The target is a HIT family protein from an unclassified Paenibacillus.

Target sequence: MDCLGCRIANGIEPGLNIVYANEYITCVLDIDPFNEGHTLILPKKHYWDVDEMDAETAHAVMDASQKLSALFKRLYQPDGIRIIADGGKFNDLTHYHMHVLPRYEGDGLLWGEPLHPDGAGGRLGETRLRMVEALIEKEPMLKKAMDTLEFLSQDAASNEASSTSSKV

Starting nanobody, numbered sequentially rather than by an antibody scheme: QVQLQESGGGLVQAGGSLRLSCAASGSTLSTYNMGWYRQAPGKEREQVAGISIEGNTGYADSVKGRFTISRDNDTVYLQMNSLKPEDTAVYYCAAFDPSKPTVGYEPDYWGQGTQVTVSS

Modelled complex:
Amino acid sequence: MDCLGCRIANGIEPGLNIVYANEYITCVLDIDPFNEGHTLILPKKHYWDVDEMDAETAHAVMDASQKLSALFKRLYQPDGIRIIADGGKFNDLTHYHMHVLPRYEGDGLLWGEPLHPDGAGGRLGETRLRMVEALIEKEPMLKKAMDTLEFLSQDAASNEASSTSSKV
Amino acid sequence: QVQLQESGGGLVQAGGSLRLSCAASGSTLSTYNMGWYRQAPGKEREQVAGISIEGNTGYADSVKGRFTISRDNDTVYLQMNSLKPEDTAVYYCAAFDPSKPTVGYEPDYWGQGTQVTVSS
């Protein structure tokens, strides 16, 4: 498989500015940085989207982002740190990569507004219920855990009400 | 411990071809990502090609289309075609152990180098 992300992550693509690597990931400077130090964290295995990664690799990506964040604070004293990864059609590299970059007041890196707002803010309750039910459907143990918590909450409320009545 | 040994360097006319080989003593190369680097007089050492354990390859723009890196379990090769005088350098084989953490960009093992000289 010919994948630029794989070549970068495994150190075989010449002309890159690799900062750190371990057995799971490689950190390389972005060639078009938004701000100085803008770094990409790439897994060594070929994953396109975040949900494809094994747990050890996902943990290594997050650990590297923590190292980079601390490093940027020491080197640049930024106003904040941005961490972002795009998936699907918006992942131009076709290989998972997390951006980590220092941010400054007035640096011009803005959060975009939707071109065509669809009213999602007015559907939050419906959206919540749909997402909760879909999660339970895929992971039935979540339903059992939720039923247990709901039962314990009802039992605690019942006991408190009963206890208040008895003692008063 | 990996000890890398390059061979196949020499003098060649511009437009000619040369094939470099790199082998390890005391171990196989099958668990390393491998690269070829070169250093011309007065210049910084630069990576010209790399090959992963799985066989994926990468090339510097200056050699793309002219150089081909390949490997088997024990040996890494660099086929150099359409050679130019600016390709004159000492060529080094390098091994990268993907299991070891590293800071910066540094192969874990280097060969001693082989001279390639391209005459005009």
């Amino acid at each position: 498989m010919d994948c630029l992300g794989c070549r970068i992550a495994n150190g075989i693509e010449p002309g890159l500015n690799i900062v750190y690597a371990n057995e799971y990931i490689t950190c390389v400077l972005d060639i078009d940085p938004f701000n100085e130090g803008h770094t990409l964290i790439l897994p060594k295995k070929h994953y396109w989207d975040v949900d494809e990664m094994d747990a050890e690799t996902a943990h290594a990506v997050m650990d590297a982002s923590q190292k980079l964040s601390a490093l940027f604070k020491r080197l640049y004293q930024p106003d904040g740190i941005r961490i972002i990864a795009d998936g699907g059609k918006f992942n131009d590299l076709t290989h998972y990569h997390m951006h980590v970059l220092p941010r400054y007041e007035g640096d011009g890196l803005l959060w975009g507004e939707p071109l065509h707002p669809d009213g999602a803010g007015g559907r939050l309750g419906e959206t919540r219920l749909r997402m909760v039910e879909a999660l339970i459907e895929k992971e039935p143990m979540l339903k059992k855990a939720m039923d247990t918590l709901e039962f314990l909450s009802q039992d605690a409320a019942s006991n408190e009400a009963s206890s208040t009545s008895s003692k008063v | 411990q990996v000890q890398l040994q390059e061979s196949g360097g020499g003098l060649v006319q511009a437009g000619g071809s040369l094939r470099l080989s790199c082998a390890a003593s005391g171990s196989t190369l099958s668990t390393y990502n491998m690269g070829w680097y070169r250093q011309a007089p007065g210049k910084e050492r630069e990576q010209v090609a790399g090959i992963s354990i799985e066989g994926n390859t990468g090339y510097a723009d200056s050699v793309k289309g002219r150089f081909t890196i390949s490997r088997d379990n024990d040996t890494v090769y660099l086929q150099m075609n359409s050679l130019k005088p600016e390709d004159t350098a000492v060529y080094y084989c390098a091994a990268f152990d993907p299991s070891k953490p590293t800071v910066g960009y540094e192969p874990d093992y280097w060969g001693q180098g082989t001279q390639v000289t391209v005459s005009s």

All structures and effects on binding described here are computer predictions, not laboratory measurements.

We begin with three edits to the nanobody: p.Asn33Ser, p.Ser52Ala and p.Thr57Ile. Asn33, in CDR1, hydrogen-bonds to the backbone of target Asn10. In CDR2, Ser52 brushes target Ile12, and Thr57 brushes Arg7 and Ile12. The variant ranks worse and cannot be placed reliably on the target. Serine may be too short to keep the hydrogen bond, but we cannot separate the three edits.

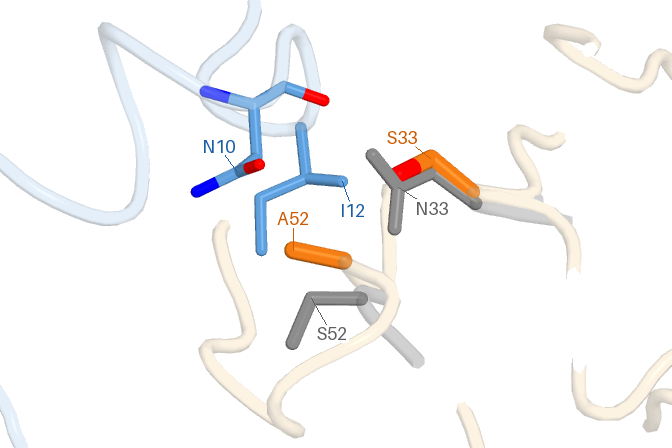
The edits p.Asn33Ser and p.Ser52Ala, laid onto the earlier pose near target Asn10 and Ile12, with old side chains gray, new ones orange and target residues blue. The close-ups each come from a single predicted structure, whose polar contacts are dashed; some don't hold up in repeat predictions, and the text doesn't count them.

Round two pairs p.Asn56Glu with p.Gly104Pro. Asn56, in CDR2, grazes target Met1, Cys6 and Ile12, while Gly104, in CDR3, makes a backbone-to-backbone hydrogen bond with Val19 on a target strand. This pair also ranks worse, with no dependable binding arrangement. Proline lacks a backbone NH and could disrupt the strand pairing, and glutamate's charge may suit its greasy neighbours poorly.

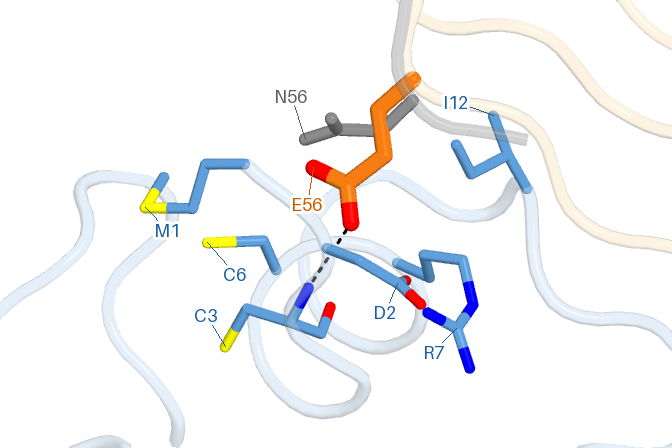
The edit p.Asn56Glu near target Met1, Asp2, Cys3, Cys6, Arg7 and Ile12.

Next come p.Gly50Arg and p.Ile51Met, at two CDR2 positions that lightly touch target Ile12. The result ranks worse, and its position on the target is uncertain. A long, charged arginine may not fit where glycine sat, though the methionine could contribute too.

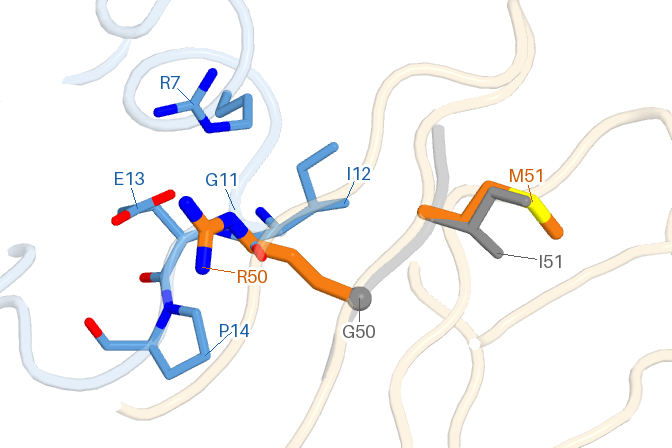
The edits p.Gly50Arg and p.Ile51Met, laid onto the earlier pose beside target Arg7 and Gly11 through Pro14.

In round four we have p.Asn56Leu and p.Asp108Ser. Asn56 has those faint contacts with target Met1, Cys6 and Ile12, and Asp108, in CDR3, has no consistent partner. This variant ranks better and becomes the working design, carrying both edits forward. Leu56 rests against target Asp2, Cys6, Arg7 and Ile12, while Ser108 makes no lasting contact. Leucine covering a partly nonpolar patch is the likelier explanation, but neither edit is tested alone.

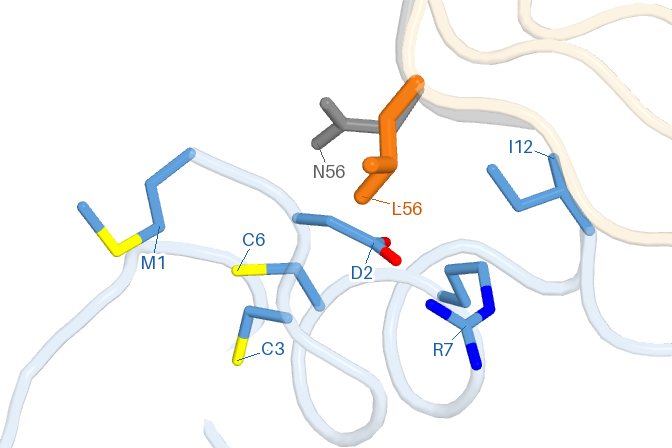
The edit p.Asn56Leu among target Met1, Asp2, Cys3, Cys6, Arg7 and Ile12.

Now consider p.Ser52Phe, at the small CDR2 residue that skims target Ile12. It ranks far worse than the working design, and no reliable complex emerges. A hydrophobic neighbour does not guarantee room for a ring, and this space is probably too tight.

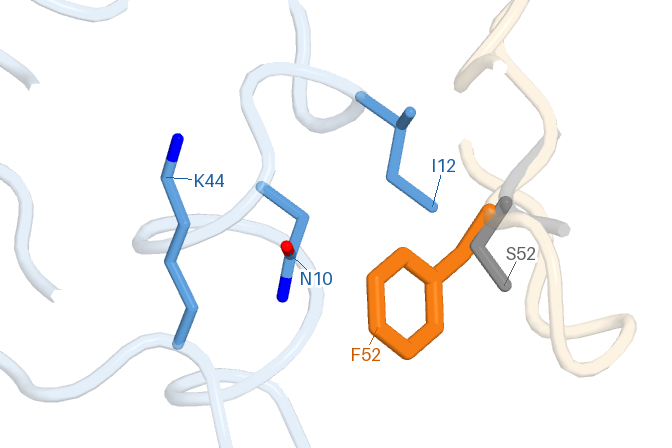
The edit p.Ser52Phe with target Asn10, Ile12 and Lys44.

Round six makes the single edit p.Asn33Tyr, replacing the amide that hydrogen-bonds to the backbone of target Asn10. The design ranks far worse, again without a trustworthy placement. Tyrosine can donate a hydrogen bond, but its hydroxyl sits at the end of a rigid ring and probably overshoots the partner.

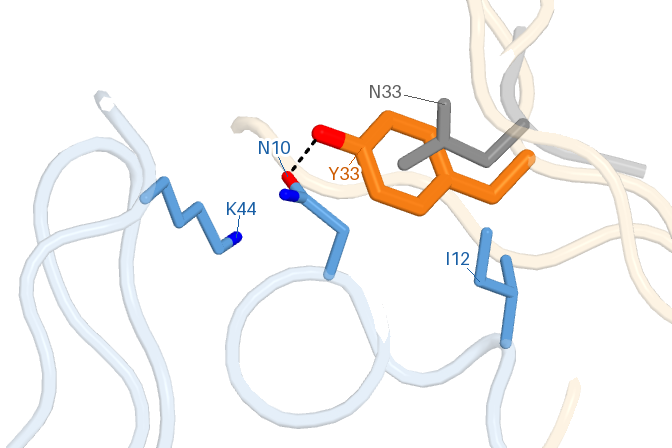
The edit p.Asn33Tyr with target Asn10, Ile12 and Lys44.

We move to CDR3 for p.Tyr105Phe. In the working design, Tyr105 lies against target Gly11 and Ile18 and hydrogen-bonds to the Gly11 backbone. The ranking is essentially unchanged, so tyrosine stays. Phe105 gives up the hydrogen bond, keeps both packing partners and also reaches Ala21. The ring seems to matter more than the hydroxyl, or else the added packing offsets the loss.

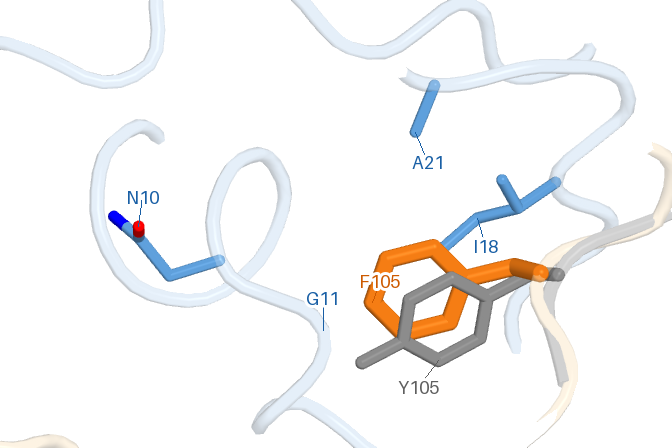
The edit p.Tyr105Phe beside target Asn10, Gly11, Ile18 and Ala21.

Round eight combines p.Tyr59Leu, p.Gly104Ser and p.Tyr105Leu. Tyr59, in CDR2, grazes target Pro14, Gly104 pairs with the Val19 backbone, and Tyr105 has its contacts with Gly11 and Ile18. Together they rank worse. Leu59 still grazes Pro14, but Ser104 loses the backbone bond and only brushes Ile18 and Val19. Leu105 meets Asn10, Gly11, Ile18 and Ala21 without a hydrogen bond. Elsewhere, binder Phe96 reaches target Gly11, and binder Val103 forms a backbone bond with target Tyr20. The loop appears to rearrange, and its new contacts apparently do not repay the losses.

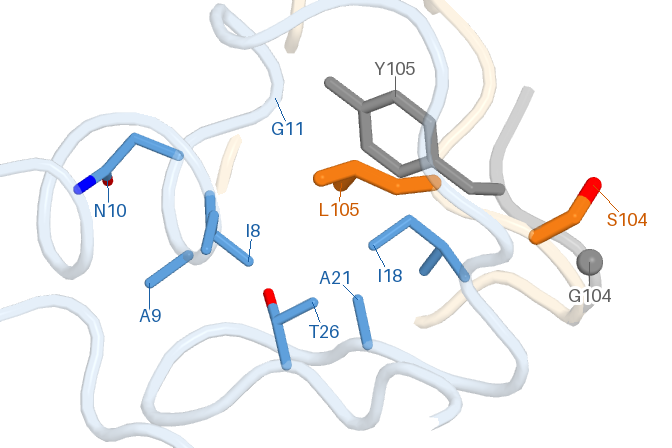
The edits p.Tyr105Leu and p.Gly104Ser with target Ile8 through Gly11, Ile18, Ala21 and Thr26.

What about p.Gly104Ser alone, at that same backbone link to target Val19? It ranks worse, and the model cannot settle on a binding arrangement. So this edit is harmful by itself. Glycine probably allows a close approach, or a backbone shape, that even a small side chain hinders.

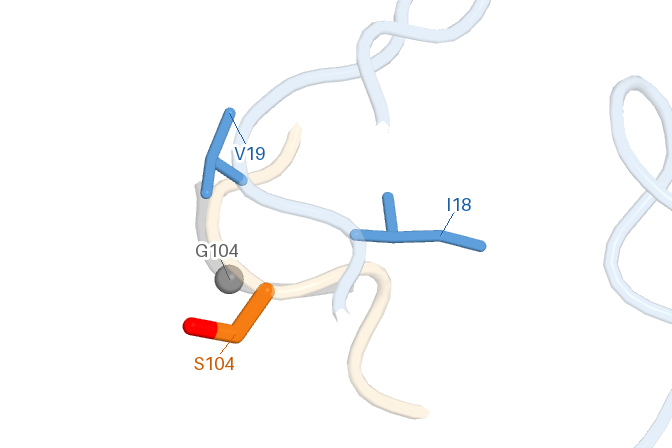
The edit p.Gly104Ser next to target Ile18 and Val19.

Round ten brings p.Tyr59Phe and p.Gly104Tyr, changing the light contact with target Pro14 and the residue bonded to Val19. This one ranks far worse and has no convincing placement. Removing a hydroxyl at 59 is a modest change, so the bulky ring at 104 is the stronger suspect.

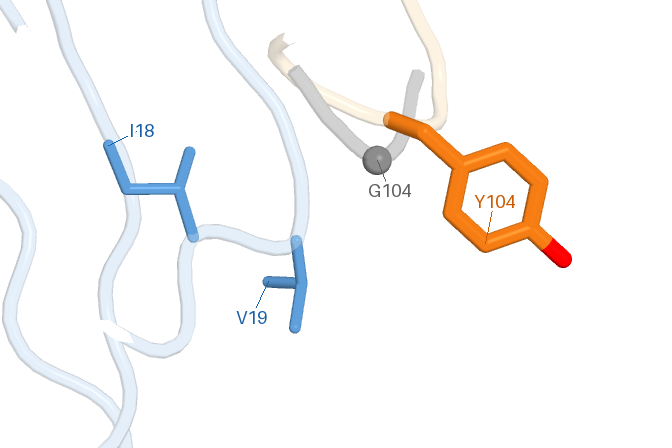
The edit p.Gly104Tyr next to target Ile18 and Val19.

We turn to p.Gly58Leu with p.Phe96Asn. Gly58, in CDR2, sits lightly against target Arg7, Ile12, Glu13 and Pro14, whereas Phe96, in CDR3, has no persistent target contact. The combination ranks far worse, and the complex is left unresolved. Leucine may overfill the gap at 58, or a polar residue at 96 may unsettle CDR3.

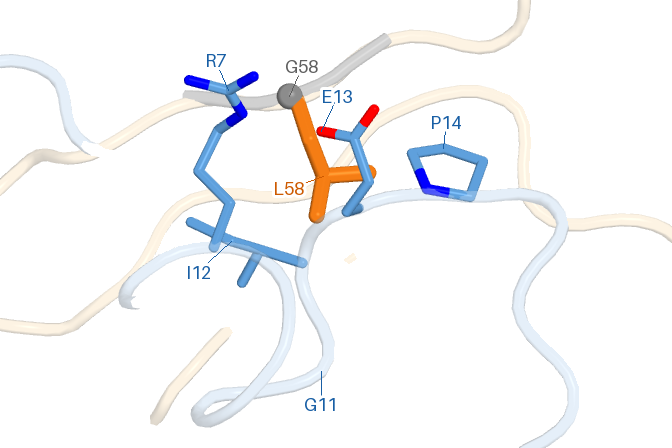
The edit p.Gly58Leu, laid onto the earlier pose beside target Arg7 and Gly11 through Pro14.

Round twelve tries p.Gly58Ala, at the same glycine facing target Arg7, Ile12, Glu13 and Pro14. It ranks far better, and we have a new working design. Ala58 nestles against Arg7, Ile12 and Glu13, and the binder's framework residue Gln47 shifts its hydrogen bond from the backbone of target Gly11 to that of Ile12. A methyl group seems to fill a shallow gap that leucine may be too large for, and it may also stiffen the binder's backbone.

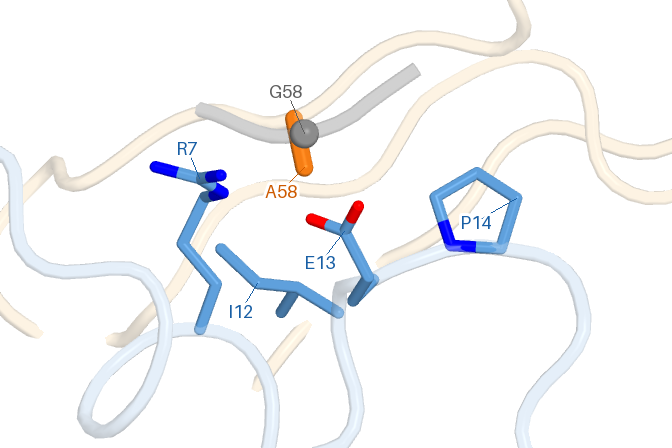
The edit p.Gly58Ala among target Arg7, Ile12, Glu13 and Pro14.

Back in CDR3, we take p.Ser99Lys and p.Thr102Met. Ser99 just reaches target Glu23, and Thr102 shares a backbone hydrogen bond with Ala21. The variant ranks about level with the working design and is not kept. Lys99 now leans on Glu23 and Met102 preserves the backbone bond, but binder Ser52 loses the packing it has by now against target Ile12. Gain and loss may cancel, and a main-chain bond can survive a side-chain swap where there is room.

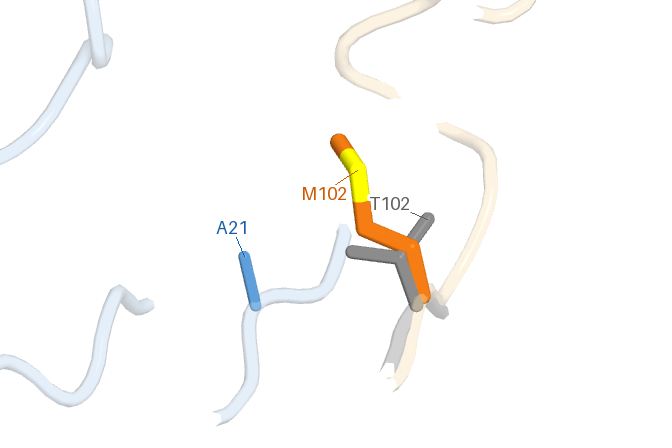
The edit p.Thr102Met beside target Ala21.

Round fourteen repeats p.Ser99Lys and p.Thr102Met, opposite target Glu23 and Ala21, and adds p.Phe96Val, at a residue with no regular target contact. The trio ranks better, and all three edits enter the working design. Lys99 and Met102 behave as before, and this time Ser52 keeps its packing. Comparison with the previous round points to valine as the difference, at least alongside these two edits. Val96 has no steady partner on the target, so direct contacts do not explain the gain; a smaller hydrophobic residue may help the loop settle.

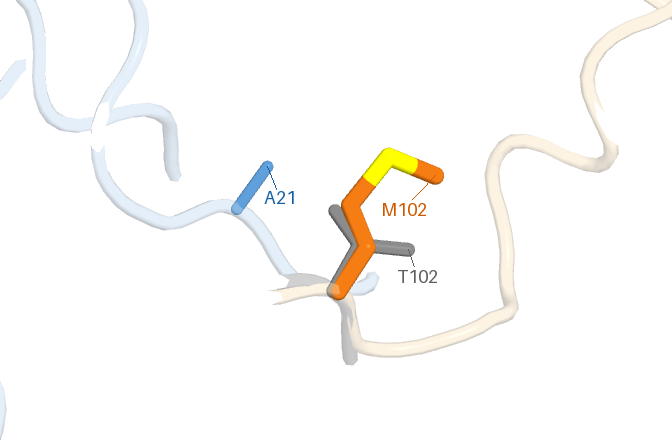
The edit p.Thr102Met, in the three-edit variant, beside target Ala21.

Now we take p.Asn33Ser by itself, at the hydrogen bond to the backbone of target Asn10. The design ranks worse. Ser33 only skims Asn10 and Ile12, the bond is gone, and binder Ser52 no longer sits firmly against Ile12. With serine apparently too short and tyrosine too large, asparagine seems to have the reach this position needs.

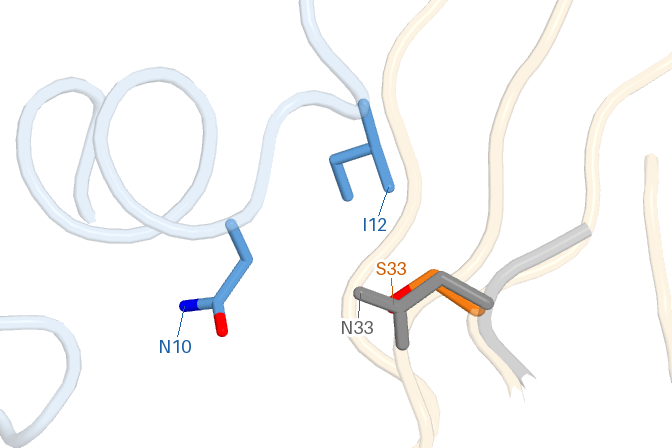
The edit p.Asn33Ser near target Asn10 and Ile12.

Round sixteen joins p.Ser52His to p.Gly104Leu. Ser52 rests on target Ile12, and Gly104 holds the backbone bond to Val19. The pair ranks far worse. His52 trades Ile12 for packing and a hydrogen bond with target Asn10, while Leu104 has no stable contact. Both edits add bulk where larger residues have already fared badly, and the new hydrogen bond evidently does not compensate.

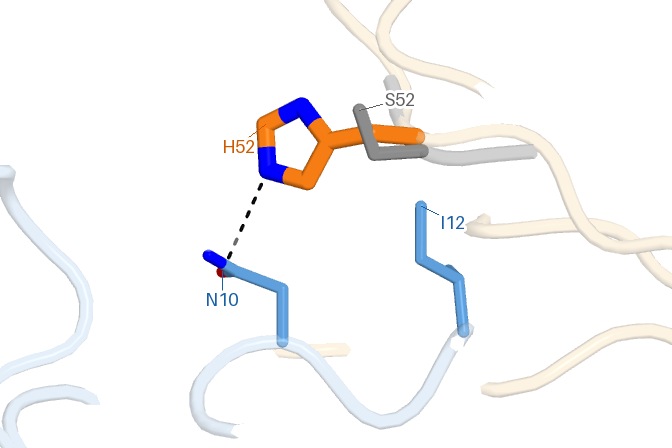
The edit p.Ser52His near target Asn10 and Ile12.

Round seventeen tests p.Lys99Glu, p.Gly104Glu and p.Tyr105Leu. Lys99 lies against target Glu23, Gly104 pairs with Val19, and Tyr105 bonds to Gly11 while resting on it and Ile18. The variant ranks far worse, with no credible placement. Glu99 could repel Glu23, Glu104 could obstruct the strand pairing, and Leu105 removes the ring, but we cannot apportion the damage.

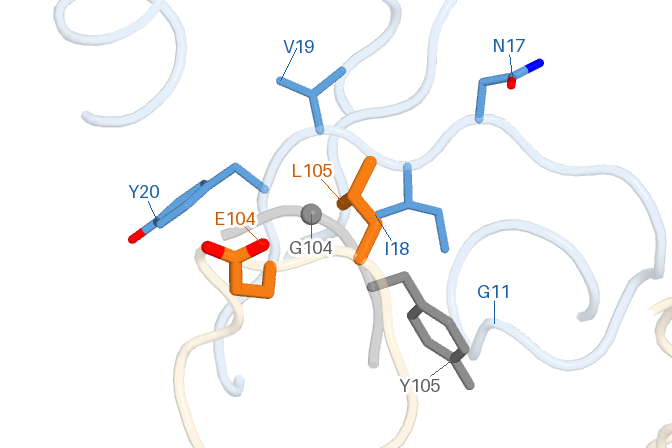
The edits p.Tyr105Leu and p.Gly104Glu with target Gly11 and Asn17 through Tyr20.

The best design overall is therefore the one from round fourteen, carrying p.Asn56Leu, p.Gly58Ala, p.Phe96Val, p.Ser99Lys, p.Thr102Met and p.Asp108Ser. It ranks far better than the starting nanobody, although its predicted interface is only moderately confident.

Final sequence: QVQLQESGGGLVQAGGSLRLSCAASGSTLSTYNMGWYRQAPGKEREQVAGISIEGLTAYADSVKGRFTISRDNDTVYLQMNSLKPEDTAVYYCAAVDPKKPMVGYEPSYWGQGTQVTVSS

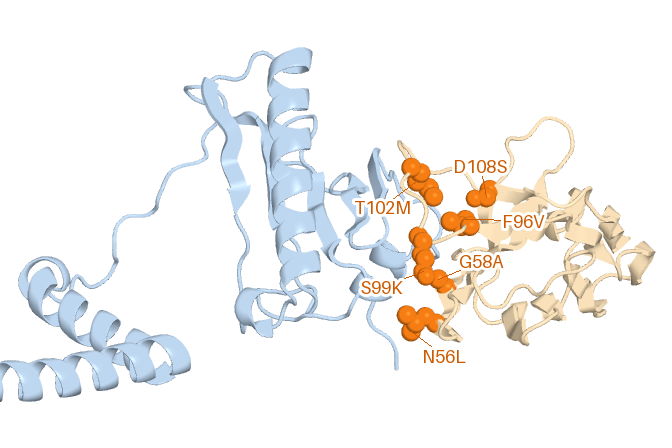
The whole final complex, with the target pale blue, the binder pale orange and side chains that differ from the start as orange spheres.

So what does this target want from a binder? Around its Cys6 to Asn10 helix and the loop holding Ile12, the predictions favor a snug fit with carefully sized side chains. That means asparagine at binder position 33 to reach the Asn10 backbone, a small serine at 52, and above all alanine at 58, the clearest single gain. Leucine at 56 appears to suit the patch formed by target Asp2, Cys6 and Ile12. The binder's framework residues Gln47 and Ala60, never varied here, rest on target Pro14, with Gln47 also bonding to the Ile12 backbone.

Along the target's Val19 to Asn22 strand, the predictions favor letting the CDR3 backbone do the work. Binder Gly104 pairs with Val19 and Met102 with Ala21, while Pro101 lies against Asn22 and the Pro98 backbone bonds to Lys44. Position 105 does well with an aromatic ring, either tyrosine or phenylalanine, over target Gly11 and Ile18. Lysine at 99 and methionine at 102 are tolerated, and valine at 96 appears to help indirectly.

What the predictions disfavor is shortening or enlarging binder residue 33, putting a ring at 52 and, on less direct evidence, adding bulk at 50 or 58. Most consistently, they disfavor replacing Gly104: every variant with a side chain there ranks worse.